An aspartate juts from a helix of the target, a DUF1801 domain-containing protein from a Chloroflexota bacterium, placing a negative charge beside a stretch of leucines and valines. A 112-residue nanobody is modelled against this surface.

Target sequence: MSDPVGEAVGDLAVELAEAIEGVASSLDPRPSRGSSDGATVWSIGGSPIASLFAASASFRVGPEIGAAARNTPDAAASPLGRDWVAFSPPRLDGHALDRLVAWFGAAYRRAR

Starting nanobody: EVQLVESGGGLVQAGGSLRLSCVASGIDVGSHYLAWYRQPPGNERDWVATIFRESIKYADSVKGRFTVSRDNAKNTLYLQMNSLEPEDTATYYCWDPFYGIWGQGTLVTVSS

A model of the two together, with the target as the first chain:
Amino acid sequence: MSDPVGEAVGDLAVELAEAIEGVASSLDPRPSRGSSDGATVWSIGGSPIASLFAASASFRVGPEIGAAARNTPDAAASPLGRDWVAFSPPRLDGHALDRLVAWFGAAYRRAR
Amino acid sequence: EVQLVESGGGLVQAGGSLRLSCVASGIDVGSHYLAWYRQPPGNERDWVATIFRESIKYADSVKGRFTVSRDNAKNTLYLQMNSLEPEDTATYYCWDPFYGIWGQGTLVTVSS
């Protein structure tokens, strides 16, 4: 028995979504989750702070953190703007999780 | 204010065991993302283990020898280290990437 190749890519996207939502669900105020143009979006007071499209997660960390973060492995400029960092790890290992949680935390604190 | 305080480090012979503690305040260890890192002398900090809710992940170098656990009543994270090797010599840190908070560290020295 074998799953389609697309299942493997979908698995990483699901893992990323679960990690972001797992962190979000422990916060007060809890970021709301919605959809926009094929992306899952987390927001505080209607302002987006994180966005997941396929296996690429973006976090609205601000221009200073955003500029520094782009020198990090698997991180890049986000199509969402200079306030955002895009993160596309090939696997969600402990290092990737640490970065994801750190950037979501920065985005959350900035928005509060 | 979020604070993390490590303890339990010391000198131990190769093959021995040691348990580290990380007492947290300002967060709930039962629902919060926390990690153990270590910094060998003259080297960068290396990821050791991560705990988030029921999910625990370990670096390959420590799998089978190190175990993470917590005591929610004491708001404390533990790292049980067995079968210690001289290469495990490092300052061990408790890390909260969401808030960007490190503990002060606790030194573990493994003699041959």

Nothing here comes from binding measurements; every structure and every effect is predicted. Numbering runs sequentially along each chain, with no antibody scheme. Each step alters the template, meaning the best design so far.

The binder's Phe98, in CDR3, lies against target Val23, Leu27, Val101, Gly105 and Tyr108, and its backbone hydrogen-bonds to Arg109. If F98D goes in, is the complex more or less stable? Far less stable, by prediction. The variant cannot be placed reliably on the target, probably because a short, charged side chain suits this hydrophobic patch poorly.

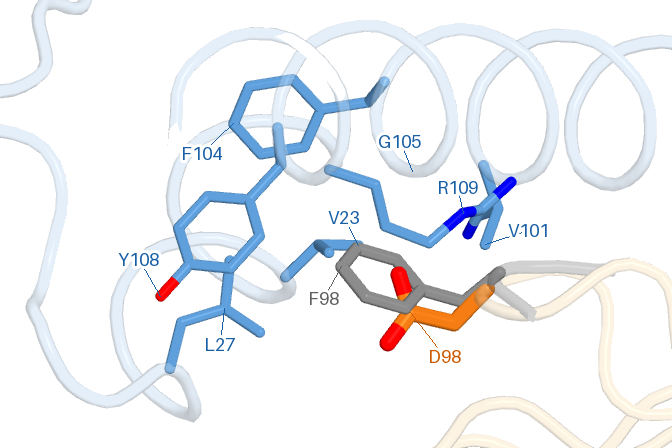
F98D laid onto the template's pose, with the old side chain gray, the new one orange, and target residues including Val23, Leu27 and Tyr108 blue. Here and below, any dashes link polar atoms that lie close in one sampled model; the text goes by what most predictions agree on, which may be fewer bonds.

In CDR1, Tyr33 touches target Leu97, Asp98 and Val101 and hydrogen-bonds to the Asp98 backbone, while Lys57 of CDR2 rests on Leu97. Would you keep Y33R/K57I or drop it? Drop it; predicted binding suffers. No dependable model of the complex emerges, and the loss cannot be assigned to either change alone.

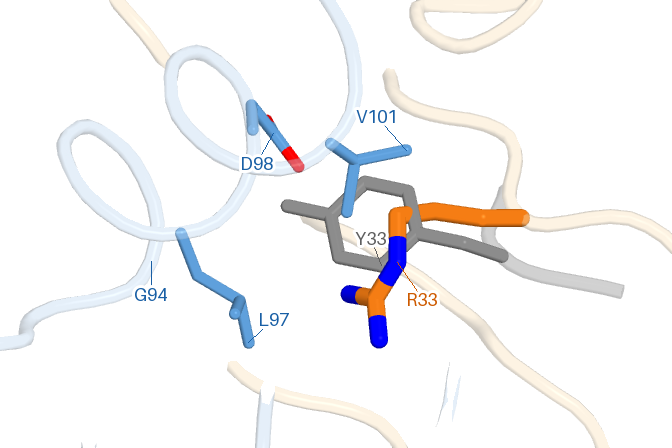
Y33R beside target Gly94, Leu97, Asp98 and Val101.

F98Y/Y99F adds a hydroxyl to the CDR3 ring on the hydrophobic patch and removes one from its neighbour, which grazes target Arg109. Does this variant bind more tightly than the template? No; computed binding is weaker, and the pose is uncertain. Burying a hydroxyl among nonpolar groups may be costly, though the two changes are not tested separately.

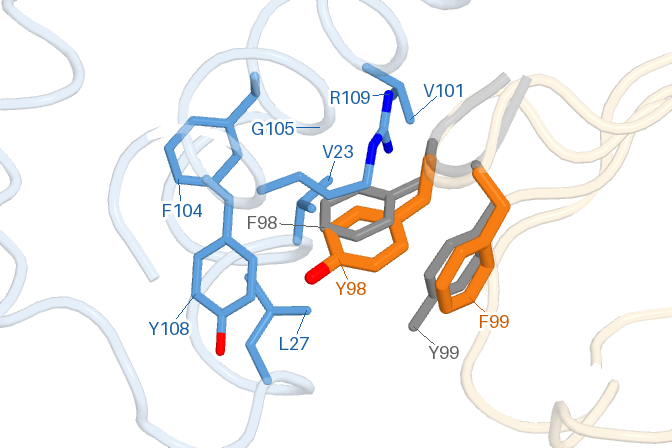
F98Y/Y99F laid onto the template's pose, near target Val23, Leu27, Tyr108 and Arg109.

Ser55 in CDR2 has no lasting contact with the target, and Tyr99 in CDR3 only brushes its Arg109. Is there any binding benefit from S55I/Y99R? Yes, a predicted benefit, and this becomes the template. Neither new side chain gains a contact. Elsewhere, binder Thr50 replaces Trp95 as a hydrogen-bond partner of target Asp98, while binder Tyr37 and Lys57 reach target His95 and Gly94, respectively. The interface seems to settle differently, but which change drives this is unknown.

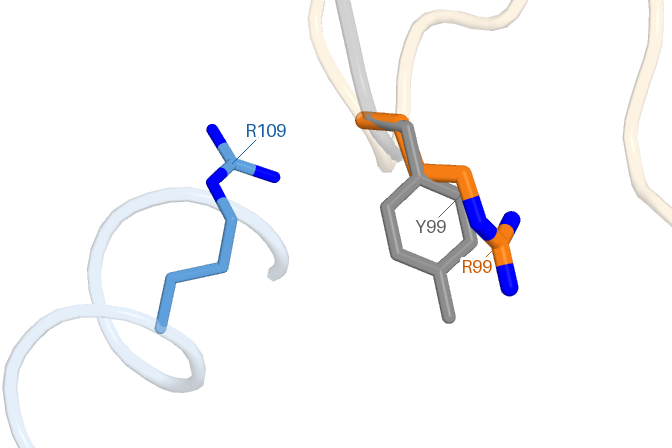
Y99R beside target Arg109.

Thr50, in CDR2, now hydrogen-bonds to target Asp98. Would T50G make a stronger or a weaker candidate? Much weaker, the prediction suggests. Glycine makes no steady contact, and although binder Trp95 regains its bond to Asp98, Tyr33 loses its bonds there and Tyr37 leaves target His95. The threonine likely supports a wider polar network around the aspartate.

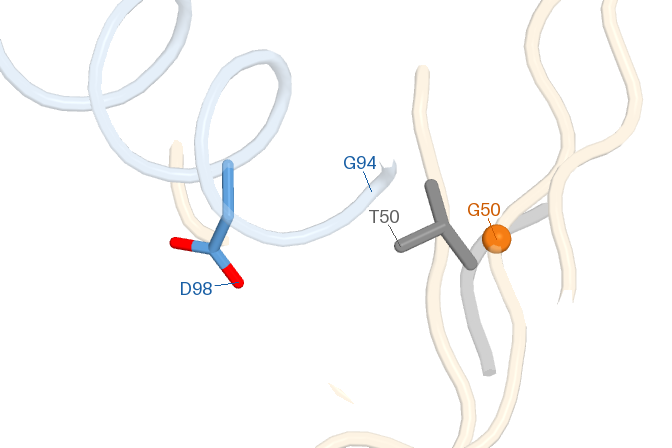
T50G beside target Gly94 and Asp98.

Gly100 of CDR3 makes only glancing contact with target Arg109. Where does G100D belong: stronger binder, weaker binder or no change? It is a stronger binder as modelled, so it is carried forward. The new aspartate still only skims Arg109. Attraction between opposite charges is plausible, but the contacts do not establish a cause.

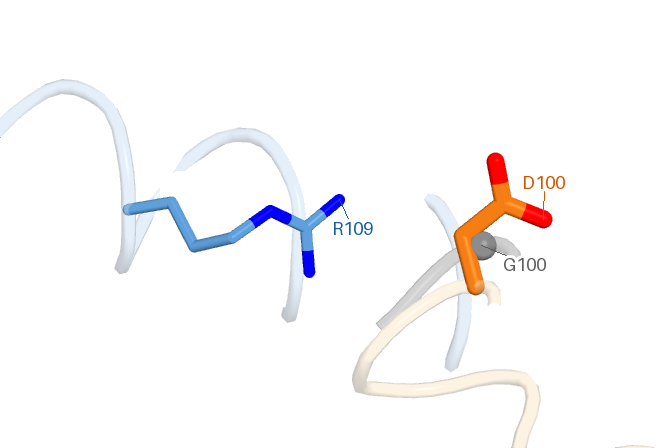
G100D beside target Arg109.

In this template, binder Tyr33 leans on target Leu97, Asp98 and Val101, hydrogen-bonding to the backbones of the first two and to the Asp98 side chain. Would Y33F leave the complex more or less stable? Much less stable, in the calculation. The ring keeps its neighbours but loses the hydrogen bonds, suggesting that a ring here needs its hydroxyl to satisfy the polar groups it covers.

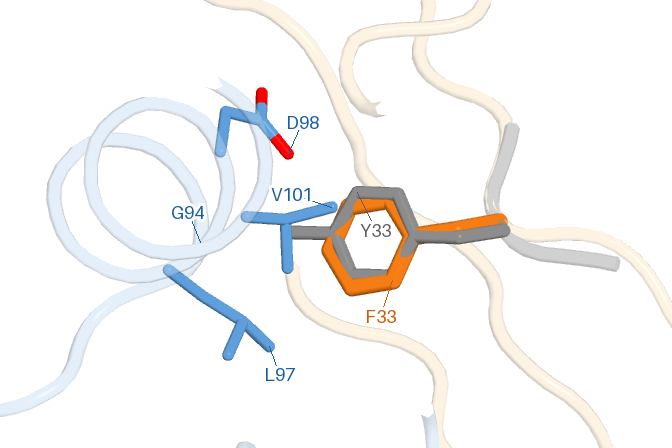
Y33F with target Leu97, Asp98 and Val101.

Phe52 of CDR2 covers target Gly22 and Val23. Is F52A one to keep or to drop? Drop it; expected binding suffers badly. Alanine makes no sustained contact. A glycine leaves the target's helix surface open to a broad ring, and a methyl group is probably too small to cover it.

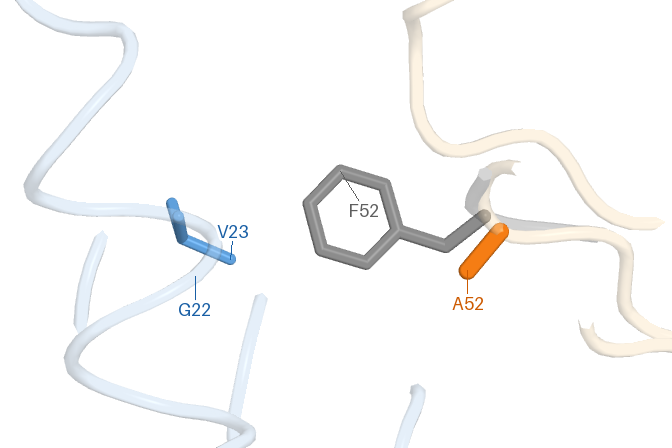
F52A opposite target Gly22 and Val23.

Binder Phe98 still occupies the hydrophobic patch, now touching target Phe104 as well. Does F98H bind more tightly than the template? No; modelled binding is far weaker, with no trustworthy placement. Histidine is aromatic but smaller and more polar, so a flat ring alone appears insufficient.

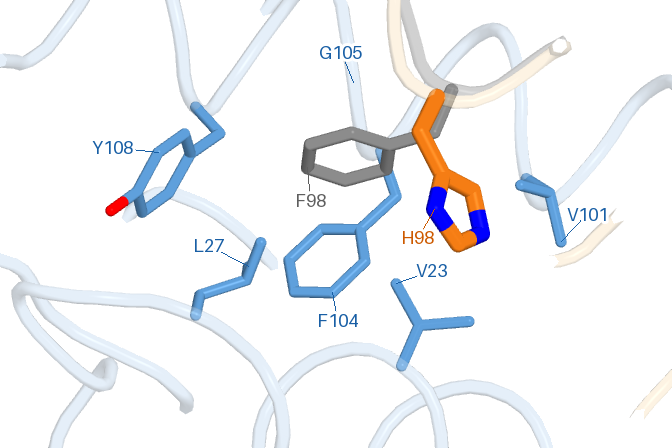
F98H laid onto the template's pose, among target Val23, Leu27, Val101, Phe104 and Tyr108.

Ala35 in CDR1 scarcely reaches target Asp98, and Arg53 in CDR2 hydrogen-bonds to the backbone of target Gly22. Does A35P/R53N bring any benefit? None; it is a large predicted liability, and the bound arrangement is unresolved. Proline could distort the binder's strand, asparagine could fall short of Gly22, or both.

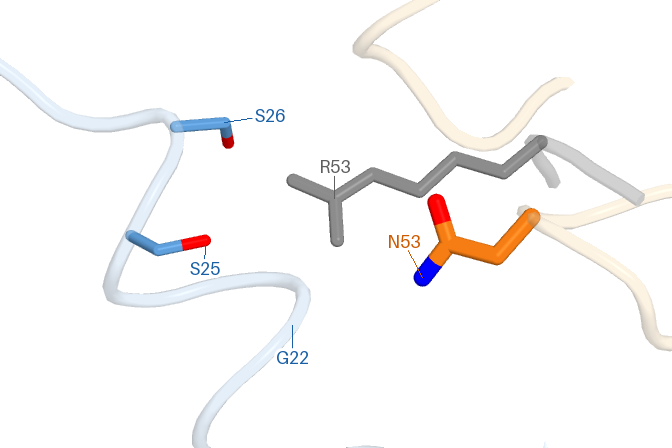
R53N near target Gly22, Ser25 and Ser26.

R53G on its own removes the binder side chain that reaches toward target Gly22. Is this a stronger or a weaker candidate? Far weaker, going by the prediction. The hydrogen bond disappears and nothing steady replaces it, which suggests that arginine's long reach matters here.

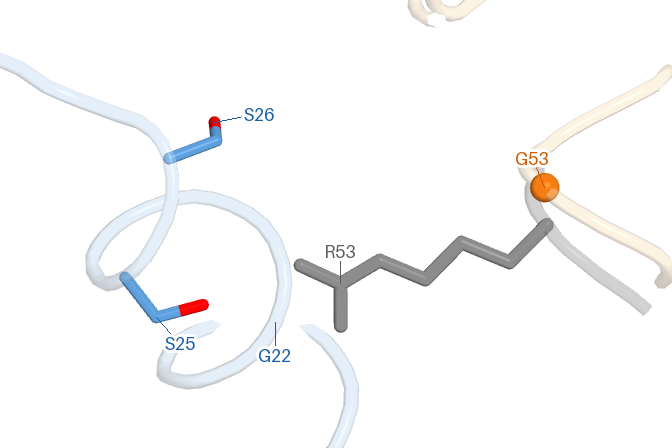
R53G near target Gly22, Ser25 and Ser26.

Binder Thr50 both touches and hydrogen-bonds to target Asp98, while Pro97 of CDR3 sits against Asp98 and Ala102. Would you sort T50F/P97W as stronger, weaker or unchanged? Much weaker, as computed, and without a convincing pose. Two bulky rings may crowd the helix, and phenylalanine cannot supply threonine's hydrogen bond, but neither effect is isolated.

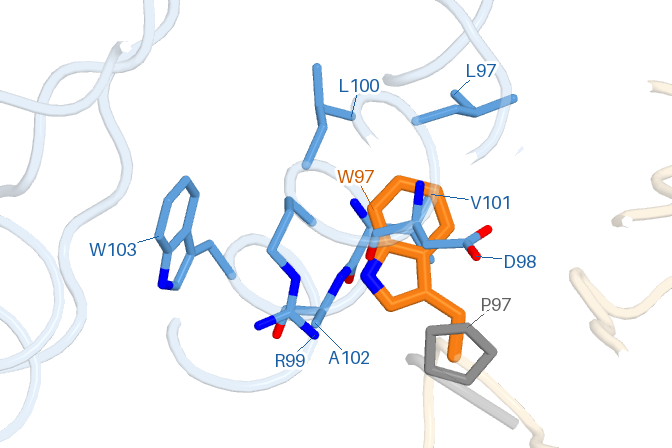
P97W laid onto the template's pose, near target Asp98, Val101 and Ala102.

Y33G strips away the binder's whole tyrosine side chain, which contacts target Leu97, Asp98 and Val101 and hydrogen-bonds to the first two. Is the complex more or less stable? More stable, by prediction, and this is the new template. Gly33 has no steady contact, but binder Phe52 now reaches target Leu97 and Val101, and Thr50 meets target Gly94. The vacated space apparently lets neighbours fit more closely. That could explain why phenylalanine fares so differently: it gives up the hydrogen bonds without freeing the room. Arginine would also fill the space.

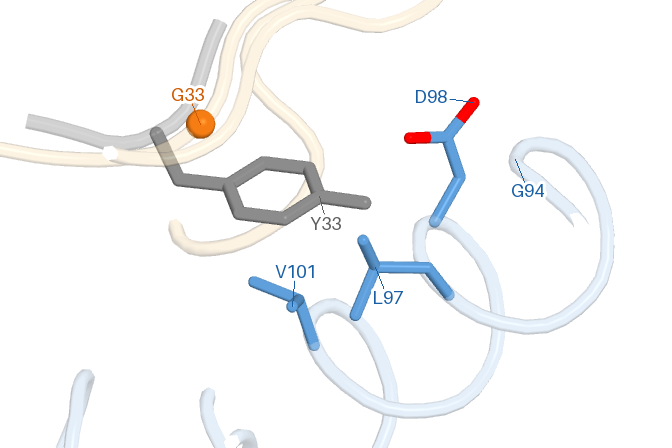
Y33G with target Gly94, Leu97, Asp98 and Val101.

Binder Pro97 now nestles against target Asp98, Val101 and Ala102. Would you keep P97K? Drop it; predicted binding falls steeply, and the variant's position is unclear. A long, charged chain probably fits this close contact poorly, even with an aspartate nearby, and the loop loses proline's stiffness.

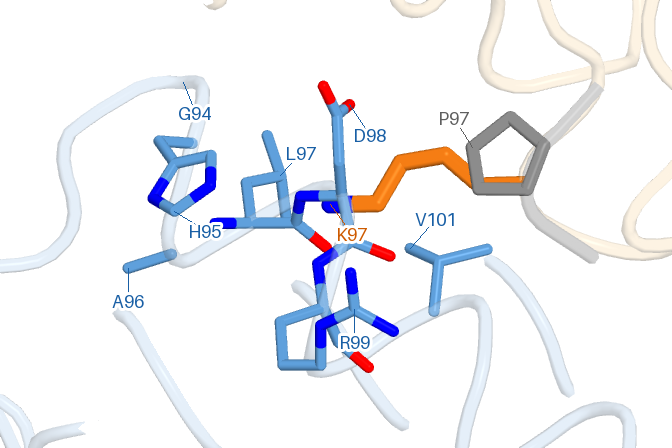
P97K laid onto the template's pose, near target Leu97, Asp98 and Val101.

In CDR3, Phe98 spans the hydrophobic patch and Asp100 lightly touches target Arg109. Does F98I/D100Y bind more tightly than the template? No; computed binding is much weaker, and no reliable complex results. Isoleucine is hydrophobic but lacks the ring's breadth, while tyrosine displaces an aspartate that helped earlier. Either could be responsible.

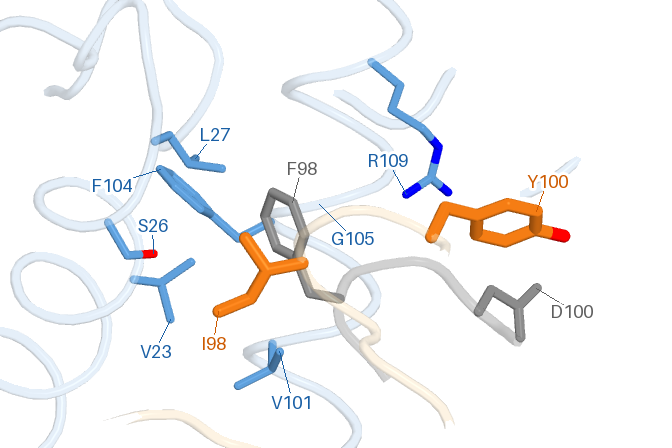
F98I/D100Y with target Val23, Leu27, Val101 and Arg109.

Lys57 of CDR2 now lies along target Asp93 and Gly94 and hydrogen-bonds to the Leu92 backbone. Is there any benefit from K57Q? None; it is a major liability in the model. Glutamine touches the same pair but bonds to the Gly94 backbone instead, and binder Tyr37 loses its packing against target Asp98. Lysine's length and positive charge likely suit this acidic loop better.

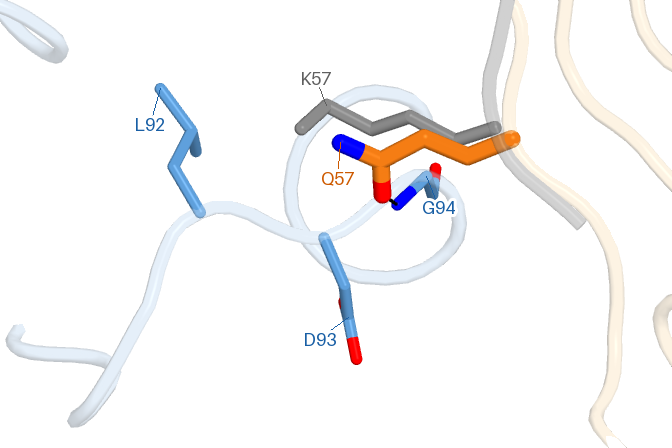
K57Q beside target Leu92, Asp93 and Gly94.

P97V puts a similarly sized nonpolar residue where the binder's proline meets target Asp98, Val101 and Ala102. Is it a stronger or a weaker candidate? Far weaker, according to the prediction. Valine touches the same residues, but binder Tyr37 no longer packs against target His95 and Asp98. Local contacts do not explain the loss; proline may hold CDR3 in a shape that seats the rest of the binder.

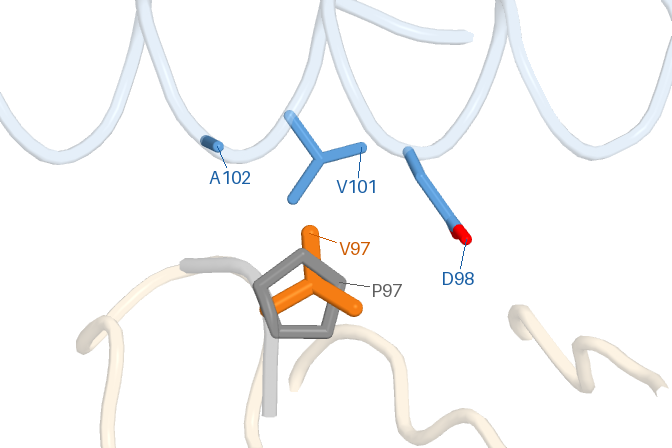
P97V against target Asp98, Val101 and Ala102.

The best design overall carries Y33G/S55I/Y99R/G100D. It is predicted to bind far better than the starting nanobody, and its interface is modelled with confidence.

Final sequence: EVQLVESGGGLVQAGGSLRLSCVASGIDVGSHGLAWYRQPPGNERDWVATIFREIIKYADSVKGRFTVSRDNAKNTLYLQMNSLEPEDTATYYCWDPFRDIWGQGTLVTVSS

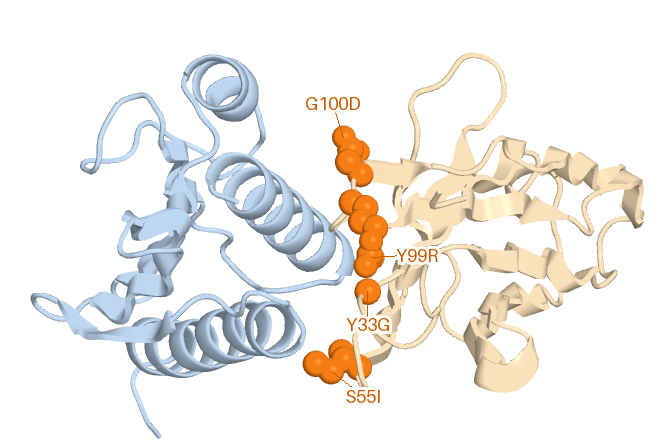
The whole final complex, with the target pale blue, the binder pale orange and the side chains that differ from the start as orange spheres.

Against this target, the predictions favor two phenylalanines on the hydrophobic surface. Binder Phe98 covers target Val23, Leu27, Val101, Gly105 and Tyr108, while binder Phe52 covers Ala19, Val23, Leu97 and Val101, apparently given room by glycine at binder position 33. Around target Asp98 they favor hydroxyl donors, the binder's Thr50 and framework Tyr37, with Trp95 and a rigid Pro97 packed alongside. Framework Trp47 rests on target Gly94 and His95, and binder His32 bonds to target Ser26, though neither is tested.

At the edges, the predictions favor long, positive side chains that reach the target's backbone: Arg53 to Gly22, and Lys57 to Leu92. They also prefer aspartate to glycine at binder position 100, and Ile55 with Arg99 as a pair, despite little direct contact. The binder changes they disfavor are polar replacements for Phe98, shortened side chains at positions 50, 52, 53 and 57, loss of Pro97, and a ring without its hydroxyl at position 33.